Residue replacements in a minibinder against a bacterial MOSC domain-containing protein

The target was a bacterial MOSC domain-containing protein, with the sequence: MGSVAGIARRDAKRAPMQLLDSATITTAGGVADDFRGRPGKRQVTLLSADAWRRVCADLGRELAWTTRRSNLLIEGLPLPKCTGDIIRIGEVRLRITMEVDPCSRMEEQCAGLQAALSPDWRGGVACTVLAGGHIRLGDSVVLDVSG

The starting minibinder had the sequence: QRLSQKEFQKAQKKAEKAFKEIAKMKISKKEKKKKIYEAGKKYFGGNPKAIVRQILYANGYWYLLD

All structures and binding outcomes described here were computed predictions, and none was measured experimentally.

The first candidate combined A50→N and Y61→K, which appeared to impair predicted binding severely. Binder A50, in helix 3, had rested against target L137, whereas binder loop residue Y61 had no stable target contact. The candidate could not be placed reliably on the target. A polar amide may have suited the leucine poorly, but the two replacements were not tested separately. The starting design remained the parent sequence.

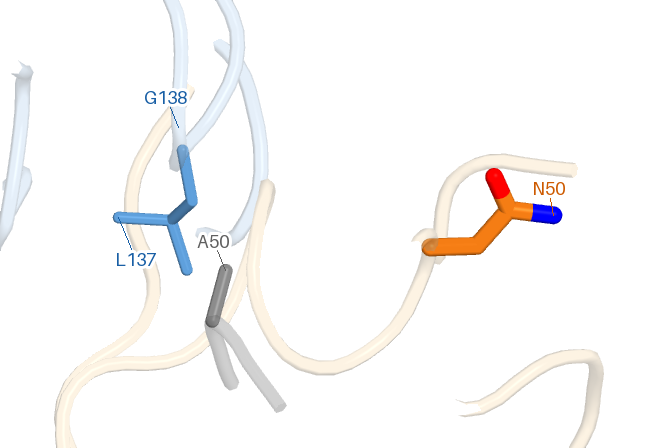
A50→N overlaid on the parent pose near target L137 and G138, with the old side chain gray, the new one orange and target residues blue. These views use one predicted model apiece and draw its polar contacts as dashes; the text counts only contacts that most of the models share.

Modeling suggested that, upon R2→K, the binder retained its affinity. In the N-terminal loop, arginine had grazed target S22, and lysine formed a hydrogen bond with it. The charge was conserved and the bond brought no evident benefit, so the replacement was not kept.

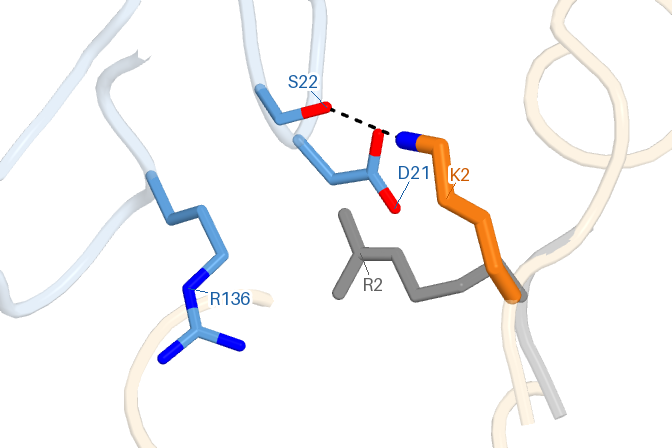
R2→K with target D21, S22 and R136.

For Q5→S, the predicted effect on binding was neutral. The shorter side chain, in helix 1, lost the hydrogen bond to target Q18, while binder F8 gained contact with target L19. The parent sequence was unchanged.

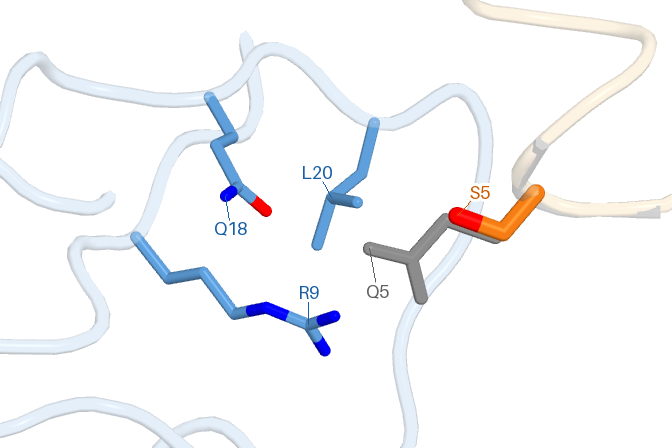
Q5→S with target R9, Q18 and L20.

Q5→P appeared to have no effect on predicted binding. Proline also gave up the bond to target Q18, suggesting that this bond contributed little. Its position near the start of the helix may explain why proline was tolerated. Binder Q5 was retained.

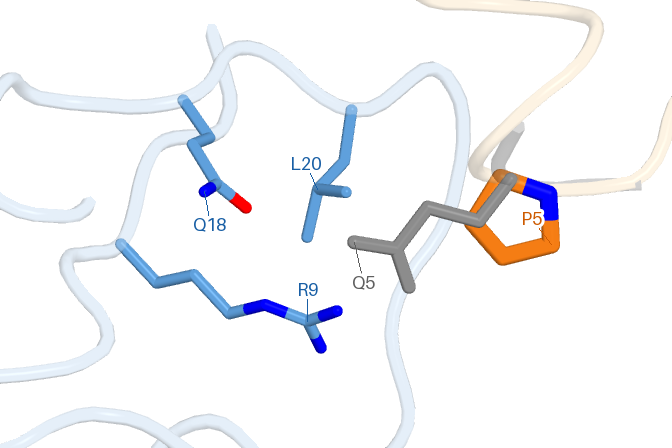
Q5→P with target R9, Q18 and L20.

Modeling suggested that affinity stayed about the same after Y57→I. From helix 3, the tyrosine had contacted target A5, A49, R53, W65 and L73, with a hydrogen bond to target E75 and a main-chain bond to target W65. Isoleucine kept only the packing against target W65 and L73, and binder W62 lost contact with target C56 and E62. The contacts did not explain why these losses were tolerated. The replacement was not adopted.

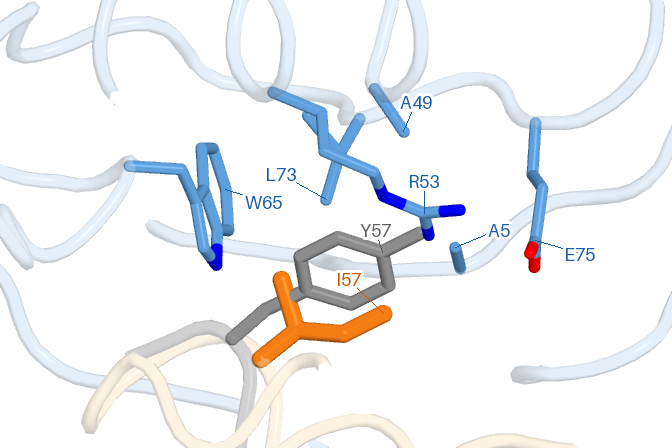
Y57→I with target A5, A49, R53, W65, L73 and E75.

For Q12→V together with A50→M, the predicted effect was favorable. In helix 1, valine only brushed target L19, against which glutamine had packed. In helix 3, methionine kept the contact with target L137 and extended to G138, plausibly covering more of that loop with its long nonpolar side chain. Binder Q9 gained a hydrogen bond to the target L19 backbone, while binder D66 lost its salt bridge to target R53. This candidate alone could not apportion the gain, and both replacements entered the parent sequence.

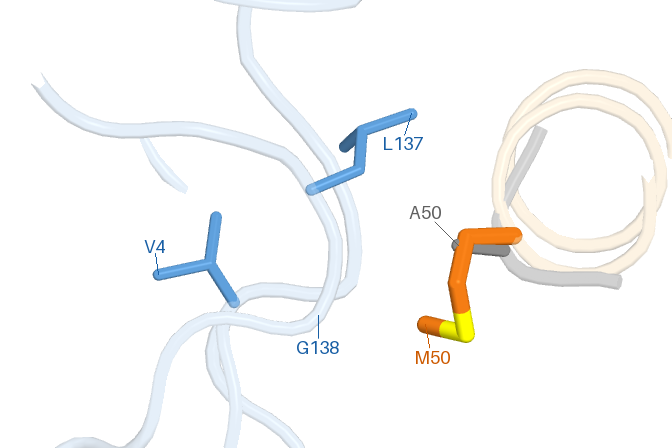
A50→M with target V4, L137 and G138.

W62→F appeared to improve predicted binding. In the C-terminal loop, tryptophan had lain against target R53, C56 and E62. Phenylalanine preserved these contacts, reached target W52 and made a backbone hydrogen bond to target E62, although binder Y63 lost contact with that glutamate. The smaller ring may have fitted more closely against the target helix. The replacement was carried forward.

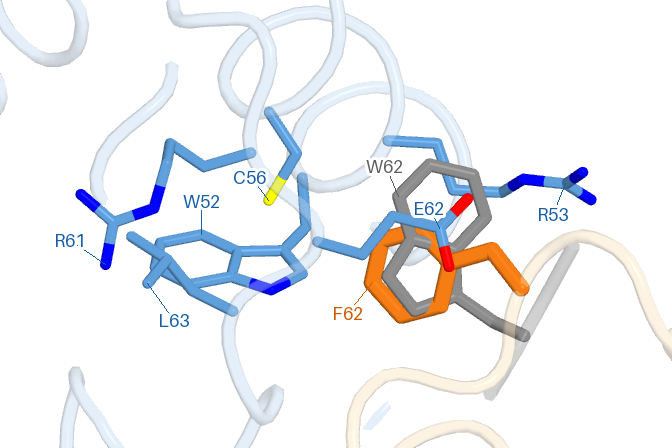
W62→F with target W52, R53, C56, R61, E62 and L63.

Modeling suggested that, upon F62→H, the binder lost affinity. Histidine formed a hydrogen bond to target E62 but gave up the packing on target W52, R53, C56 and E62. A new bond from binder Y57 to target R53 and renewed contact between binder Y63 and target E62 did not compensate. This surface probably favored a nonpolar ring over the polar imidazole, and binder F62 was retained.

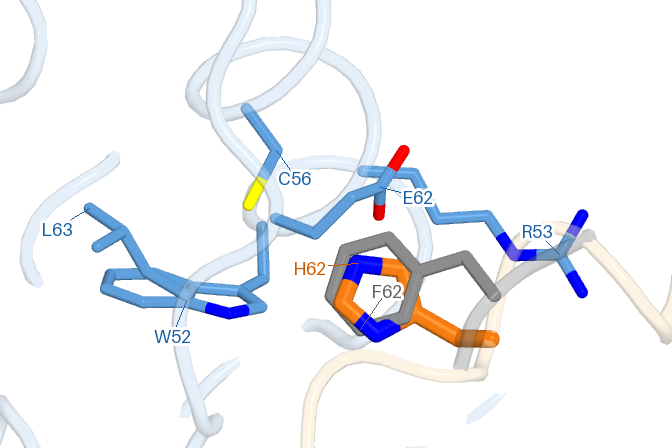
F62→H with target W52, R53, C56, E62 and L63.

For I51→K, the predicted effect was strongly unfavorable. Binder I51, in helix 3, had sat against target D21 and L137, and with lysine no reliable complex was obtained. Putting a charge against the leucine may have been costly despite the nearby aspartate. The candidate was discarded.

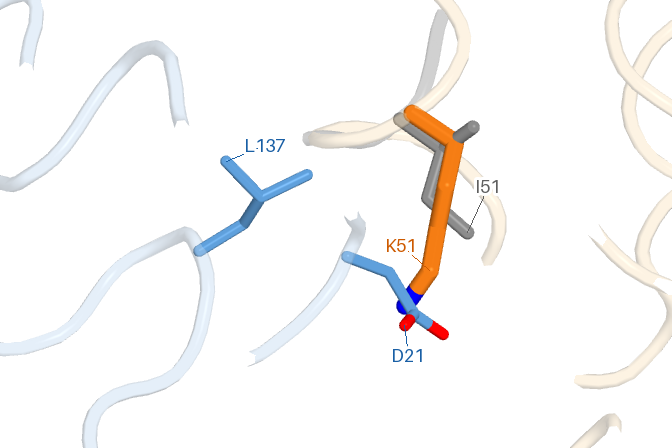
I51→K overlaid on the parent pose near target D21 and L137.

A58→T appeared to strengthen predicted binding. Threonine preserved this helix 3 position's contact with target L19 and added a hydrogen bond to target W65, while binder Q5 gained contact with target L20. Bearing both a methyl and a hydroxyl group, threonine plausibly suited a site that offered nonpolar surface beside a hydrogen-bonding partner. This candidate became the parent sequence.

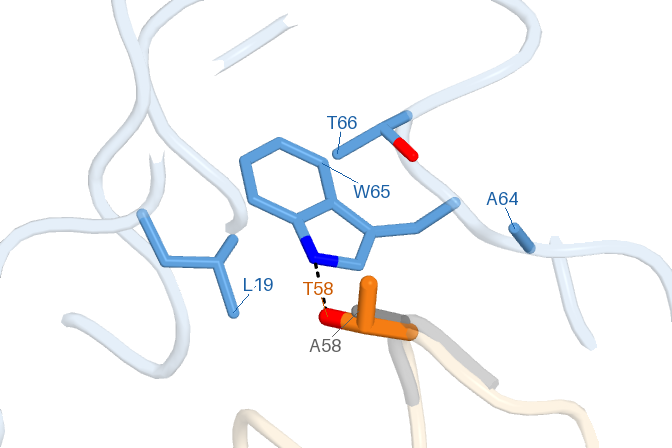
A58→T with target L19, A64, W65 and T66.

Modeling suggested that, with Q5→R and I51→K combined, the binder lost much of its affinity. Binder Q5 had contacted target L20, and binder I51 target D21 and L137. The new binding geometry was too uncertain to assign contacts. The loss was consistent with the earlier lysine result, but could not be attributed to that replacement alone. Neither was kept.

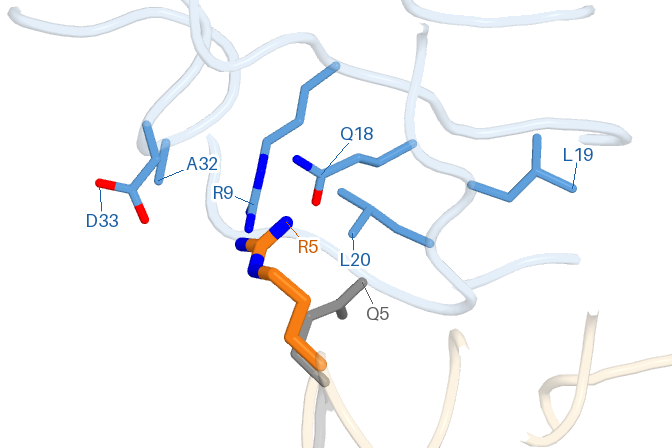
Q5→R overlaid on the parent pose near target R9, Q18, L19, L20, A32 and D33.

For E21→K paired with I51→K, the computed effect was highly unfavorable. Binder E21, in helix 1, had made no persistent target contact, whereas binder I51 had packed against target D21 and L137. No dependable placement emerged, so loss of the isoleucine could not be separated from the charge reversal in helix 1. The parent sequence stood.

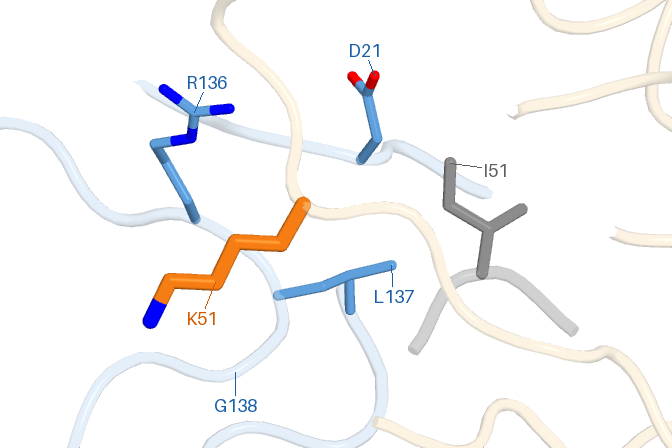
I51→K overlaid on the parent pose near target D21, R136, L137 and G138.

L65→F appeared to impair predicted binding. Both side chains contacted target R53 from the C-terminal loop, but the salt bridge from binder D66 to that arginine, present again in the parent sequence, was lost. Binder R2 also approached the like-charged target R136. The bulkier ring may have disturbed the neighboring ion pair, and leucine was retained.

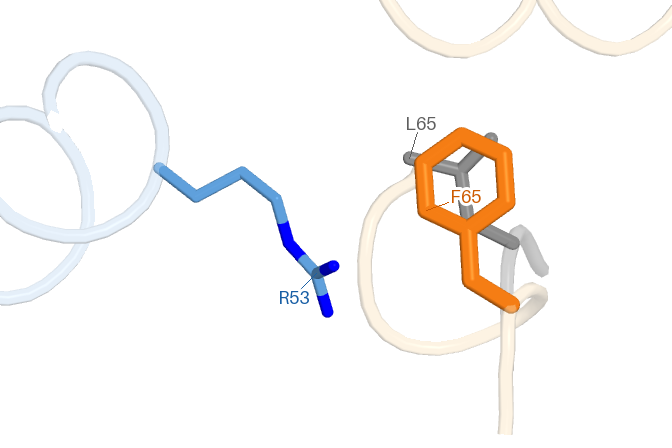
L65→F with target R53.

Modeling suggested that, upon Q5→R and V12→Q, the binder retained its affinity. Arginine kept the contact with target L20 but lay near the positive charge of target R9. Glutamine packed more fully than valine against target L19, while binder Q9 lost its bond to that residue's backbone. These helix 1 changes may have been minor or may have offset each other, and neither was adopted.

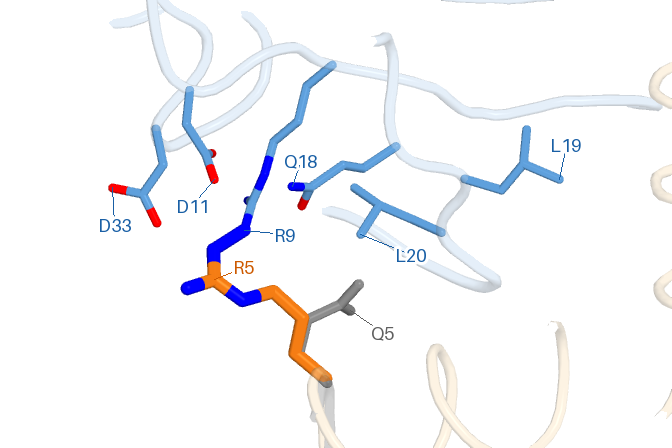
Q5→R with target R9, D11, Q18, L19, L20 and D33.

For V12→L, the predicted effect was neutral. The longer leucine made fuller contact with target L19, but packing was lost between binder Q5 and target L20 and between binder Y57 and target E75. The parent sequence kept valine.

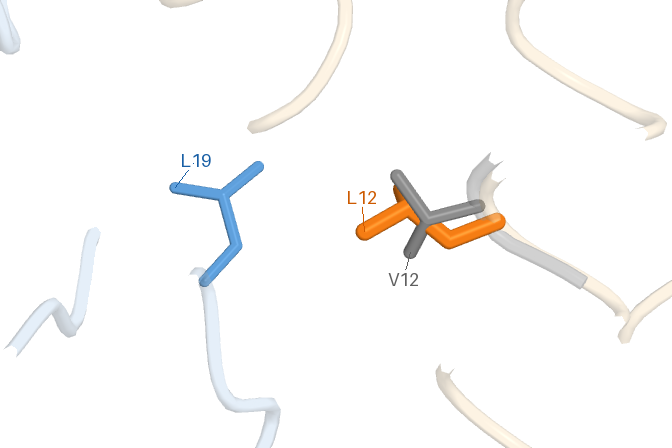
V12→L with target L19.

V12→Q alone appeared to leave predicted binding unchanged. Restoring the original glutamine recovered packing against target L19 without evident benefit, and it was not carried forward. Because this reversal left binder M50 in place, the earlier joint gain probably came mainly from A50→M.

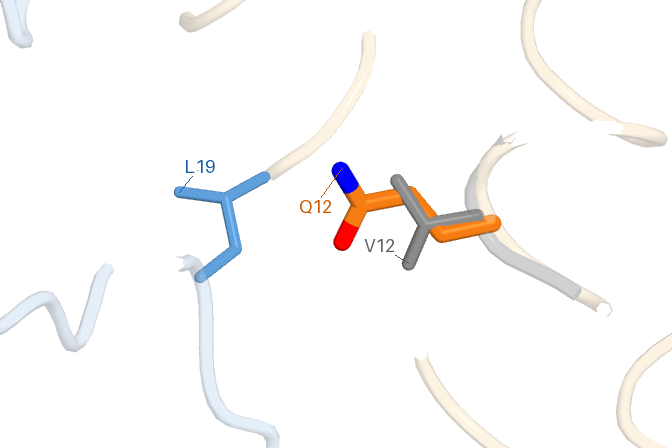
V12→Q with target L19.

Modeling suggested that I51→K, made alone in the parent sequence now carrying T58, lowered affinity. This time lysine was placed against target D21 and L137 and formed a salt bridge with the aspartate, and binder M50 gained contact with target A5. However, binder F62 lost its contact with target W52 and its backbone bond to target E62, binder L65 left target R53, and binder R2 neared target R136. The ion pair apparently could not substitute for the nonpolar fit of isoleucine. The loss was milder than when Q5→R or E21→K accompanied it, so those replacements may have added to the damage. The candidate was not kept.

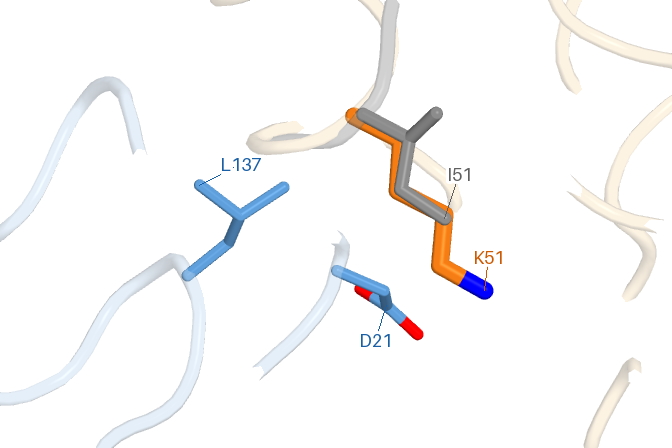
I51→K with target D21 and L137.

The best design overall carried Q12→V, A50→M, A58→T and W62→F. It was predicted to bind far better than the starting design, with a confidently modeled interface.

Its sequence was: QRLSQKEFQKAVKKAEKAFKEIAKMKISKKEKKKKIYEAGKKYFGGNPKMIVRQILYTNGYFYLLD

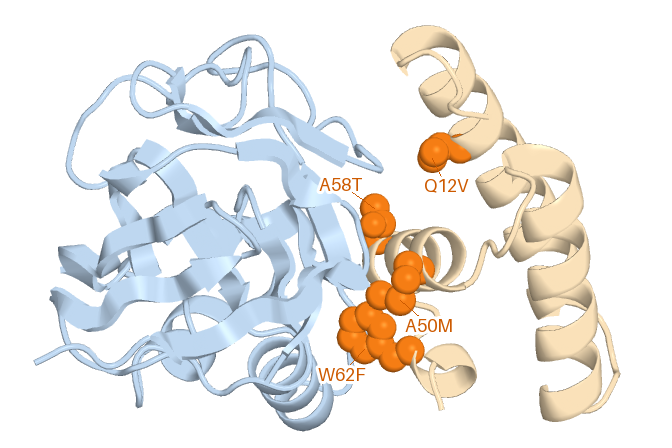
The whole final complex, with the target pale blue, the binder pale orange and the side chains that differ from the start as orange spheres.

Overall, the predictions favored an interface centered on binder helix 3. It carried a long nonpolar residue at position 50 against target L137 and G138, isoleucine at 51 against target D21 and L137, and threonine at 58 to contact target L19 and bond to W65. In the following loop, position 62 favored a compact nonpolar aromatic ring against target W52, R53 and C56, and position 65 favored leucine over phenylalanine. Binder F8 lay on target L19 to D21, binder Q54 bonded to the backbone of target I7 and L20, and binder R53 paired with target E75, but these positions were never varied. Binder positions 2, 5 and 12 tolerated the replacements that gave a reliable complex, and the extensively contacting Y57 tolerated isoleucine. The predictions disfavored lysine at binder position 51 in every background tried, a polar ring at 62, and the combination of asparagine at 50 with lysine at 61.